A tryptophan sits among the helices of this site on adenosylcobinamide kinase from Eubacteriales, alongside a phenylalanine and a proline. The binder is a 77-residue miniprotein that meets it with its second and third helices. Every structure and binding outcome here is computed, not measured.

Target: MILIIGGAYQGKMAFAEQLLEEQKKNGKAGSIFPQFHMWVKAHMEADANDKISEHVNSNEKNDKLEKELREKLVQEPDTIIVCNELGCGVVPMDAFDRAWRERTGRLTCALAAQAEAVYRVTCGIGTRIK

Starting binder: SADILNIDVSGFSAEQLAALFERLAEYARRRYPGNEDVREIVLQFKFVFKSRKGSGDASERSLRAIVRLFQNYLRSQ

Structure prediction before any mutation:
């Protein structure tokens, strides 16, 4: 899989779509998983409303999320994952947003370690960083 | 209608979630044409739904989480 990161409104989706077309030209059945940070947020909100999550620490929640993601990537090995960089700028005042920033960062580091390529998009320009 | 933004999706199957999601997506396209967040949420739901066959209940939980996020997003618009 390929990971694409960058700030909001930097053209990550346009870059991801160009990369997808290149993968298709090379005979790969690619797909885009956009807004990975929002998928993490959705799961954190679900966990906050789930009685079982009251007894599960953050490492166990990350392990379950990472396992689900790995299972999906086995089915879709040529996936392009797009994620906003949450770790730049002012530290959020809300505890939930700080946890979201941390959890997204840990998961994207795990994705980057196993990705065949990582791109950072700034001002519409993709730079390969792995 | 705005009623779909407030439907409680607890206990919905993947198929019921997909049916509701399609109605949410149609509502969002009409009310917020060209909204990039709407387009990306739709792509995300489609990816999770397409890959559900190997994940069972985990995919259903993920689909429900995305529907709830979309409902919250549309309410905040």
């Amino acid at each position: 899989m390929i990971l694409i990161i960058g700030g909001a409104y930097q053209g990550k989706m346009a870059f991801a779509e160009q990369l997808l077309e290149e993968q298709k030209k090379n005979g790969k059945a690619g797909s885009i998983f956009p807004q990975f940070h929002m998928w993490v947020k959705a799961h954190m909100e679900a966990d906050a409303n789930d009685k079982i999550s009251e007894h599960v620490n953050s490492n166990e929640k990350n392990d379950k999320l990472e396992k689900e993601l790995r299972e999906k990537l086995v089915q879709e090995p040529d996936t392009i994952i797009v994620c906003n960089e949450l770790g730049c700028g002012v530290v959020p005042m809300d505890a939930f947003d700080r946890a979201w920033r941390e959890r997204t960062g840990r998961l994207t580091c795990a994705l980057a370690a196993q990705a065949e390529a990582v791109y950072r998009v700034t001002c519409g320009i993709g730079t390969r960083i792995k | 209608s705005a009623d779909i933004l407030n439907i409680d999706v607890s206990g919905f199957s993947a198929e019921q979630l997909a049916a509701l999601f399609e109605r949410l997506a149609e509502y969002a396209r009409r009310r917020y044409p060209g909204n990039e967040d709407v387009r990306e949420i739709v792509l995300q739901f489609k990816f999770v739904f397409k890959s559900r066959k190997g994940s069972g209940d985990a995919s259903e939980r993920s689909l429900r989480a995305i529907v709830r996020l979309f409902q919250n997003y549309l309410r905040s618009q």

Each design makes substitutions in the incumbent, the best binder so far, and is compared with it.

## Design 1: Arg61Val

Binder Arg61, on helix 3, forms salt bridges with target Asp47 and Asp50. What does valine do there?

Prediction: Binding is reduced, and no reliable pose emerges. A short, neutral side chain cannot pair with those acids, which may explain it.

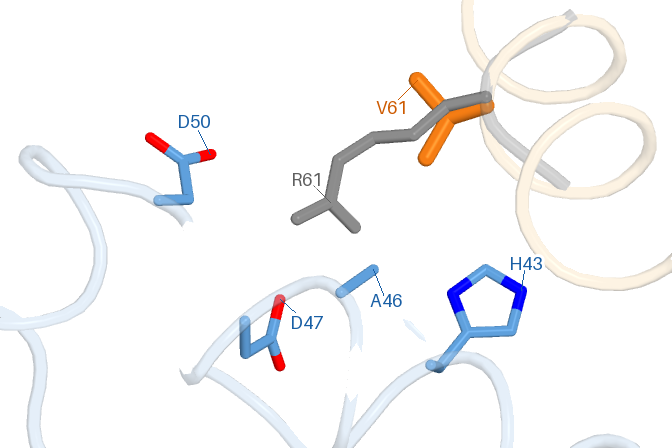
Arg61Val near target Asp47 and Asp50, with the old side chain gray, the new one orange and target residues blue. These views use one predicted model apiece and draw its polar contacts as dashes; the description keeps to bonds found in a majority of the models.

## Design 2: Val48Phe/Ser51Tyr

On helix 2, Val48 touches target Phe33, while Ser51 touches target Lys72 and hydrogen-bonds through its backbone to Gln75. How do two aromatics fare?

Prediction: Binding is essentially unchanged, and the incumbent stays. The binder docks differently, with Phe48 against target Phe33, Pro34, Gln35 and Trp39. Tyr51 meets target Met13, Ile32 and Pro34 and hydrogen-bonds to Glu17, apparently an even trade.

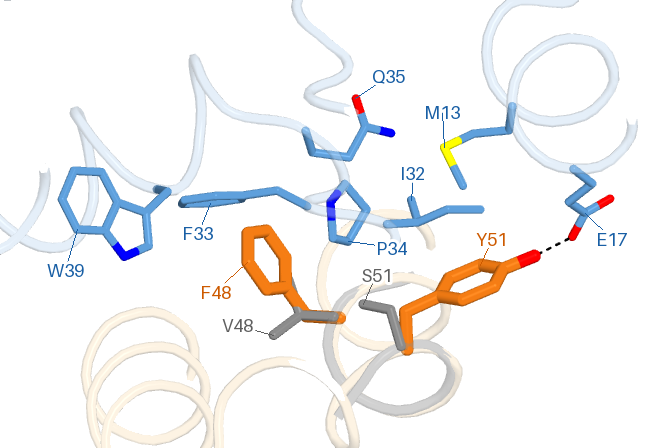
Val48Phe/Ser51Tyr with target Met13, Glu17, Phe33 and Trp39.

## Design 3: Ser51Asp

What if Ser51, beside target Lys72 and Gln75, becomes aspartate?

Prediction: The design has reduced binding and no dependable pose. The new charge may be repelled by nearby target Glu76.

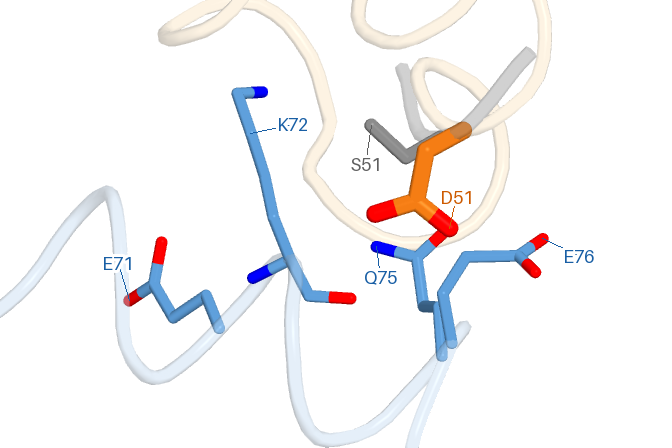
Ser51Asp near target Lys72, Gln75 and Glu76.

## Design 4: Gln44Tyr/Arg61Glu

Gln44, on helix 2, lies against target Phe33, Pro34 and Trp39 and hydrogen-bonds to the backbone of Pro34 and Gln35. What follows if it becomes tyrosine while Arg61, partner of the target aspartates, turns acidic?

Prediction: Binding is reduced, with the placement uncertain. Crowding at 44 or repulsion at 61 could be responsible.

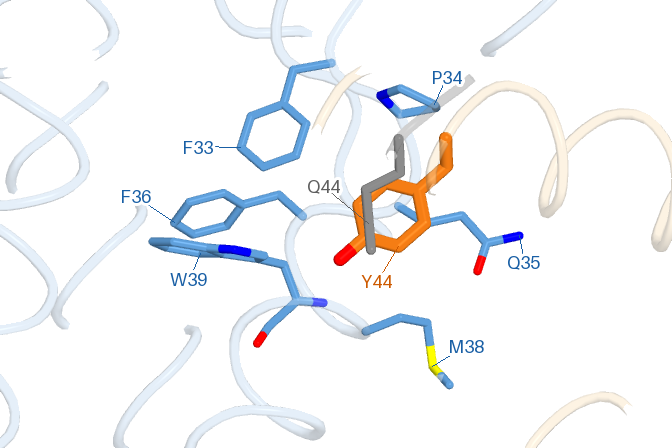
Gln44Tyr near target Phe33, Pro34 and Trp39.

## Design 5: Gln44Phe

How does phenylalanine alone do in place of Gln44, next to the target's aromatic rings?

Prediction: It reduces binding and yields no trustworthy pose. The ring gives up glutamine's hydrogen bonds and may be too bulky to compensate.

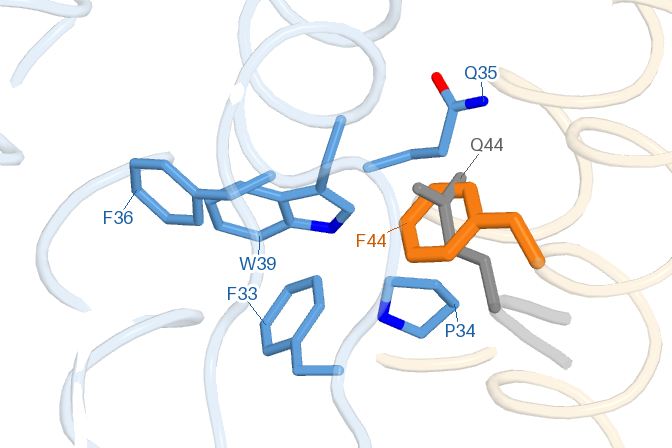
Gln44Phe with target Phe33, Pro34 and Trp39.

## Design 6: Phe47Met/Ala58Arg

Phe47, on helix 2, touches target Phe33, Lys72, Glu76 and Thr79; Ala58, on helix 3, touches target Glu68. What do long, flexible replacements bring?

Prediction: Reduced binding, without a clear docking position. Losing the ring or fitting in arginine could each be costly.

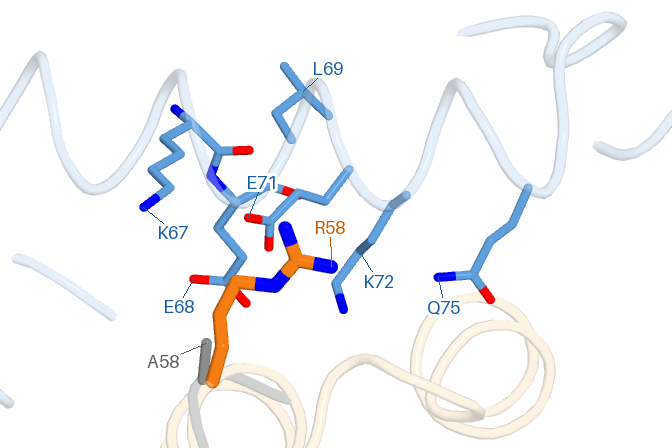
Ala58Arg near target Glu68 and Lys72.

## Design 7: Asp37Arg/Leu69Tyr

Asp37, on helix 2, hydrogen-bonds to target Gln35, and Leu69, on helix 3, rests on target Met38 and Ala42. What happens when both grow?

Prediction: Binding is reduced and the pose is doubtful. The charge reversal and the larger, more polar ring cannot be judged separately.

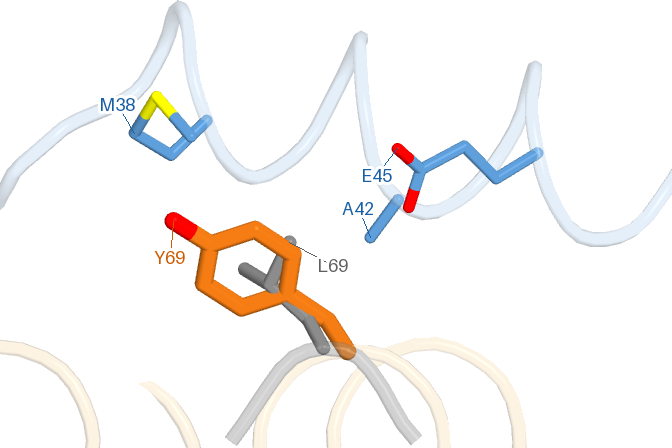
Leu69Tyr with target Met38, Ala42 and Glu45.

## Design 8: Glu40Tyr

Glu40, on helix 2, contacts target Met13 and Pro34 and hydrogen-bonds to Gln35. How does tyrosine compare?

Prediction: With tyrosine, binding is reduced and no firm pose is found. The ring probably cannot reproduce glutamate's fit against Gln35.

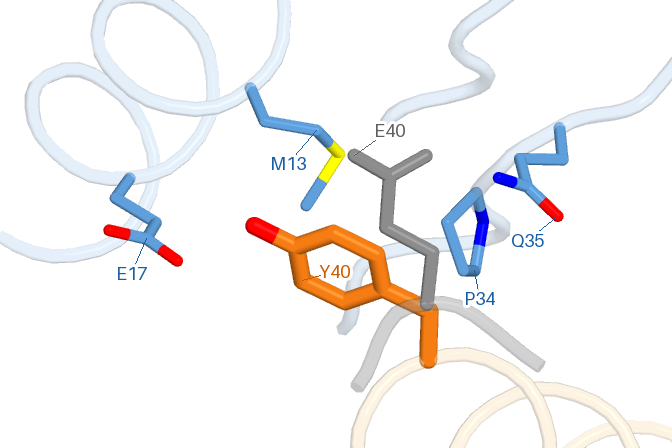
Glu40Tyr with target Met13, Pro34 and Gln35.

## Design 9: Lys50Gln

Lys50, on helix 2, makes a salt bridge with target Glu76. What is the effect of neutral glutamine?

Prediction: Binding is reduced, leaving the pose unresolved. The missing charge pair is a plausible cause.

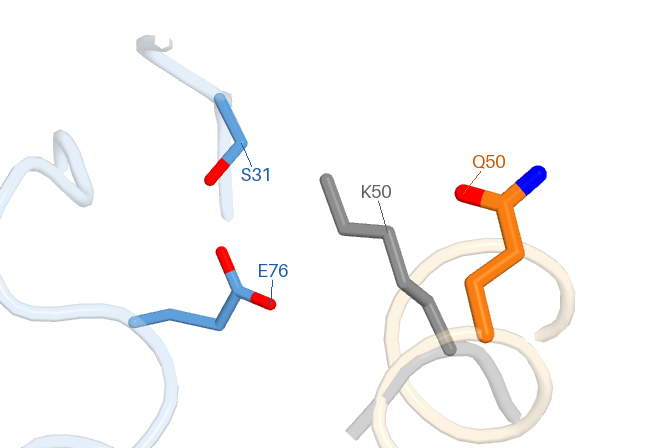
Lys50Gln with target Ser31 and Glu76.

## Design 10: Ser59Thr

Ser59, on helix 3, hydrogen-bonds to target Lys72. What does an added methyl group do?

Prediction: Even this small substitution reduces binding and leaves no reliable pose. Threonine keeps the hydroxyl, so the contacts offer little explanation.

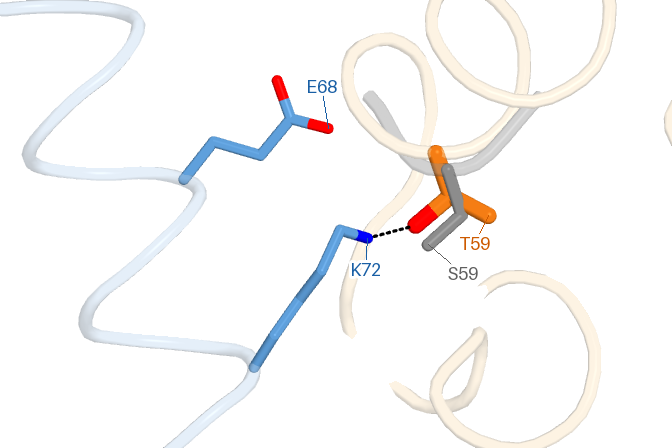
Ser59Thr with target Glu68 and Lys72.

## Design 11: Glu40Arg

What if Glu40, the hydrogen-bond partner of target Gln35, becomes positively charged?

Prediction: Binding is reduced, with no settled placement. Taken with tyrosine, this suggests that the position prefers glutamate's size and hydrogen-bond acceptors.

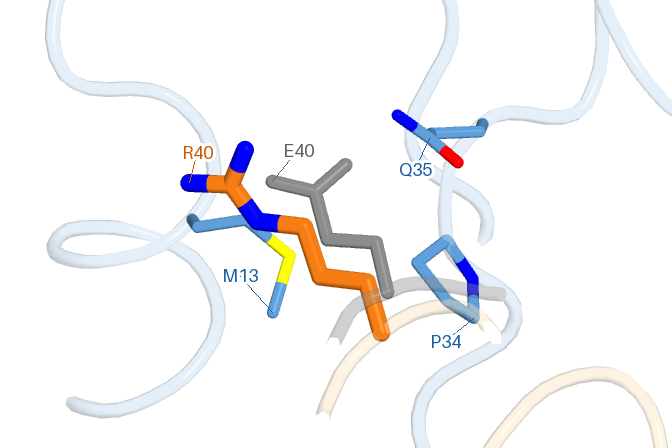
Glu40Arg with target Met13, Pro34 and Gln35.

## Design 12: Phe47Gln/Ala65Glu

Phe47 leans on target Phe33, and Ala65, on helix 3, faces target Ala42. How do polar replacements fare?

Prediction: The pair shows reduced binding and an uncertain pose. Either could spoil a nonpolar contact.

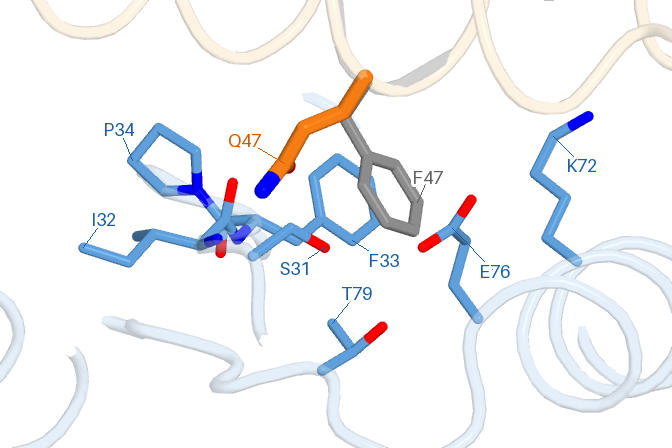
Phe47Gln near target Phe33, Lys72 and Glu76.

## Design 13: Gln44Leu

What does leucine do in place of Gln44, which touches target Phe33 and Trp39 and bonds to the neighboring backbone?

Prediction: Binding is greatly improved, making this the incumbent. Leu44 nestles against target Phe33, Met38 and Trp39, probably filling a greasy patch without an aromatic ring's bulk. Binder Phe47 gains target Ile32 and Pro34 but leaves Glu76, which now hydrogen-bonds to binder Ser51. Binder Asp37 loses its bond to Gln35, and Glu40 its contact with Pro34.

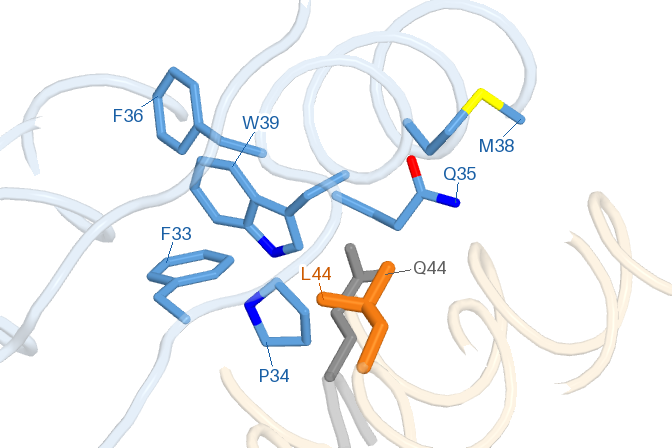
Gln44Leu with target Phe33, Met38 and Trp39.

## Design 14: Leu69Phe

Leu69 now touches target Met38, Lys41 and Ala42. What difference does phenylalanine make?

Prediction: Binding is about unchanged, so leucine stays. Phe69 also reaches target Glu45, but losses elsewhere may offset this: binder Leu44 leaves target Phe33, and the hydrogen bonds from Glu40 to Gln35 and Ser51 to Glu76 disappear.

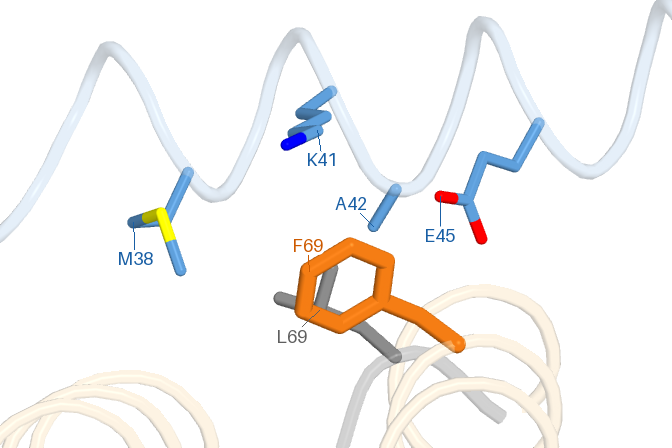
Leu69Phe with target Met38, Lys41, Ala42 and Glu45.

## Design 15: Phe12Met/Ser59Thr

Phe12, in a binder loop, has no lasting target contact, and Ser59 now only grazes target Lys72. What comes of replacing both?

Prediction: Binding is improved, and both substitutions carry forward. Neither new residue steadily touches the target, although binder Asp37 regains its bond to Gln35. The effect may be indirect. Ser59Thr alone reduced predicted binding in the starting binder, but the background differs, so neither substitution can take the credit.

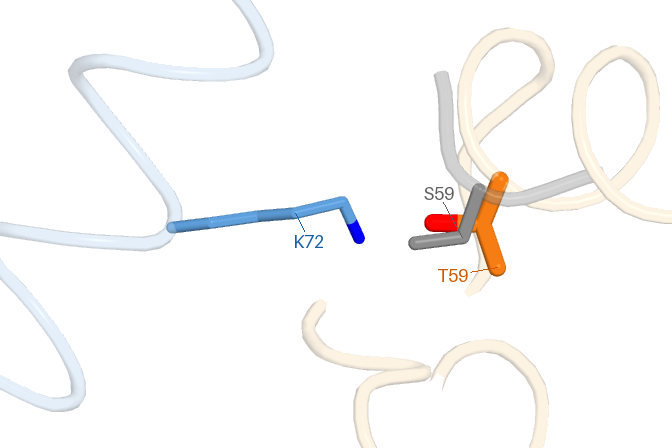
Ser59Thr with target Lys72.

## Design 16: Phe47Tyr

Phe47 now lies against target Ile32, Phe33 and Pro34. What does adding a hydroxyl change?

Prediction: Improved binding makes this the new incumbent. Tyr47 keeps those contacts, reaches target Lys72 and hydrogen-bonds to Glu76, so it seems to suit a nonpolar surface with a charged rim. Binder Glu36 also gains hydrogen bonds with target Tyr9, and Leu43 contacts target Pro34.

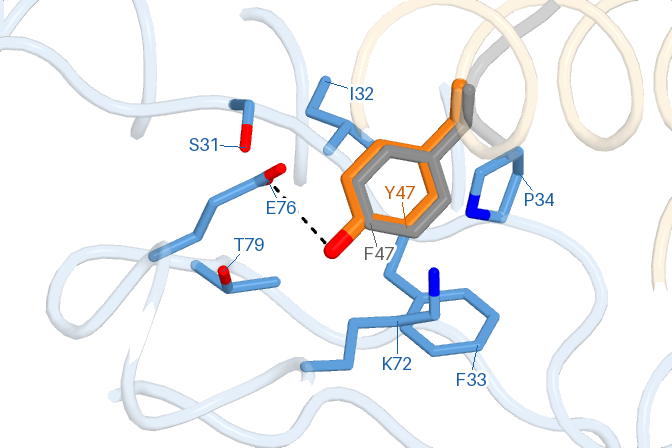
Phe47Tyr with target Ile32, Phe33, Pro34 and Glu76.

## Design 17: Leu44Ile/Lys53Gln

Leu44 contacts target Phe33, Gln35, Met38 and Trp39, while Lys53, in a binder loop, just brushes target Gln75. How do isoleucine and glutamine compare?

Prediction: Binding is sharply reduced. Ile44 touches target Phe33, Pro34 and Trp39 but misses Met38 and Gln35, and Gln53 makes no stable contact. Binder Glu40 gains a hydrogen bond to target His37, while those from Glu36 to Tyr9 and Asp37 to Gln35 vanish. Isoleucine's earlier branching may fit poorly, though the lost lysine could also matter.

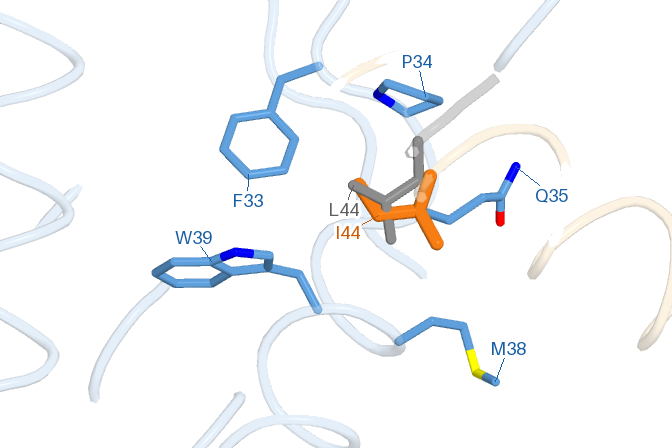
Leu44Ile with target Phe33, Met38 and Trp39.

## What the target wants

The best binder is design 16, carrying Phe12Met/Gln44Leu/Phe47Tyr/Ser59Thr. Its predicted binding is greatly improved over the start, and its interface is modelled with confidence.

Final binder: SADILNIDVSGMSAEQLAALFERLAEYARRRYPGNEDVREIVLLFKYVFKSRKGSGDATERSLRAIVRLFQNYLRSQ

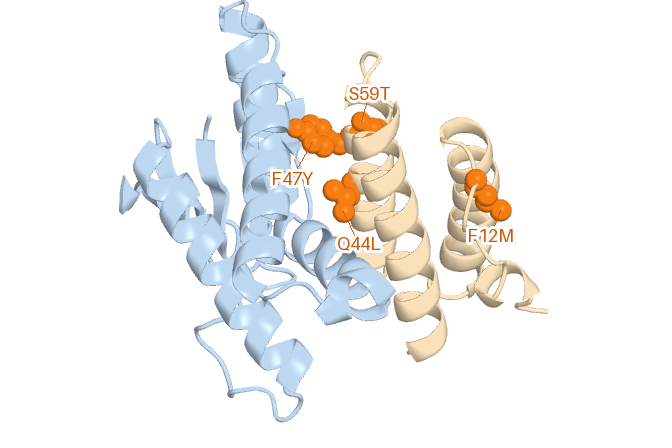
The final complex, with the target pale blue, the binder pale orange and side chains differing from the start as orange spheres.

The predictions favor leucine at binder position 44, against target Phe33, Met38 and Trp39, and tyrosine at 47, spanning the nonpolar surface and target Glu76. Polar binder residues flank this core: Glu36 bonds to target Tyr9, Asp37 and Glu40 to Gln35, and Ser51 to Glu76. On helix 3, Arg61 now pairs with target Glu68, Ser62 bonds to His43 and Asn72 to Glu45. Binder Ala65, Leu69 and Tyr73 cover target Ala42 and Met38, with phenylalanine at 69 offering no advantage.

In the starting background, the predictions disfavor phenylalanine at 44, tyrosine or arginine at 40, aspartate at 51, and the neutral replacements tried for Lys50 and Arg61. Isoleucine at 44 and loss of the ring at 47 also call for caution, though each is tested only alongside another substitution.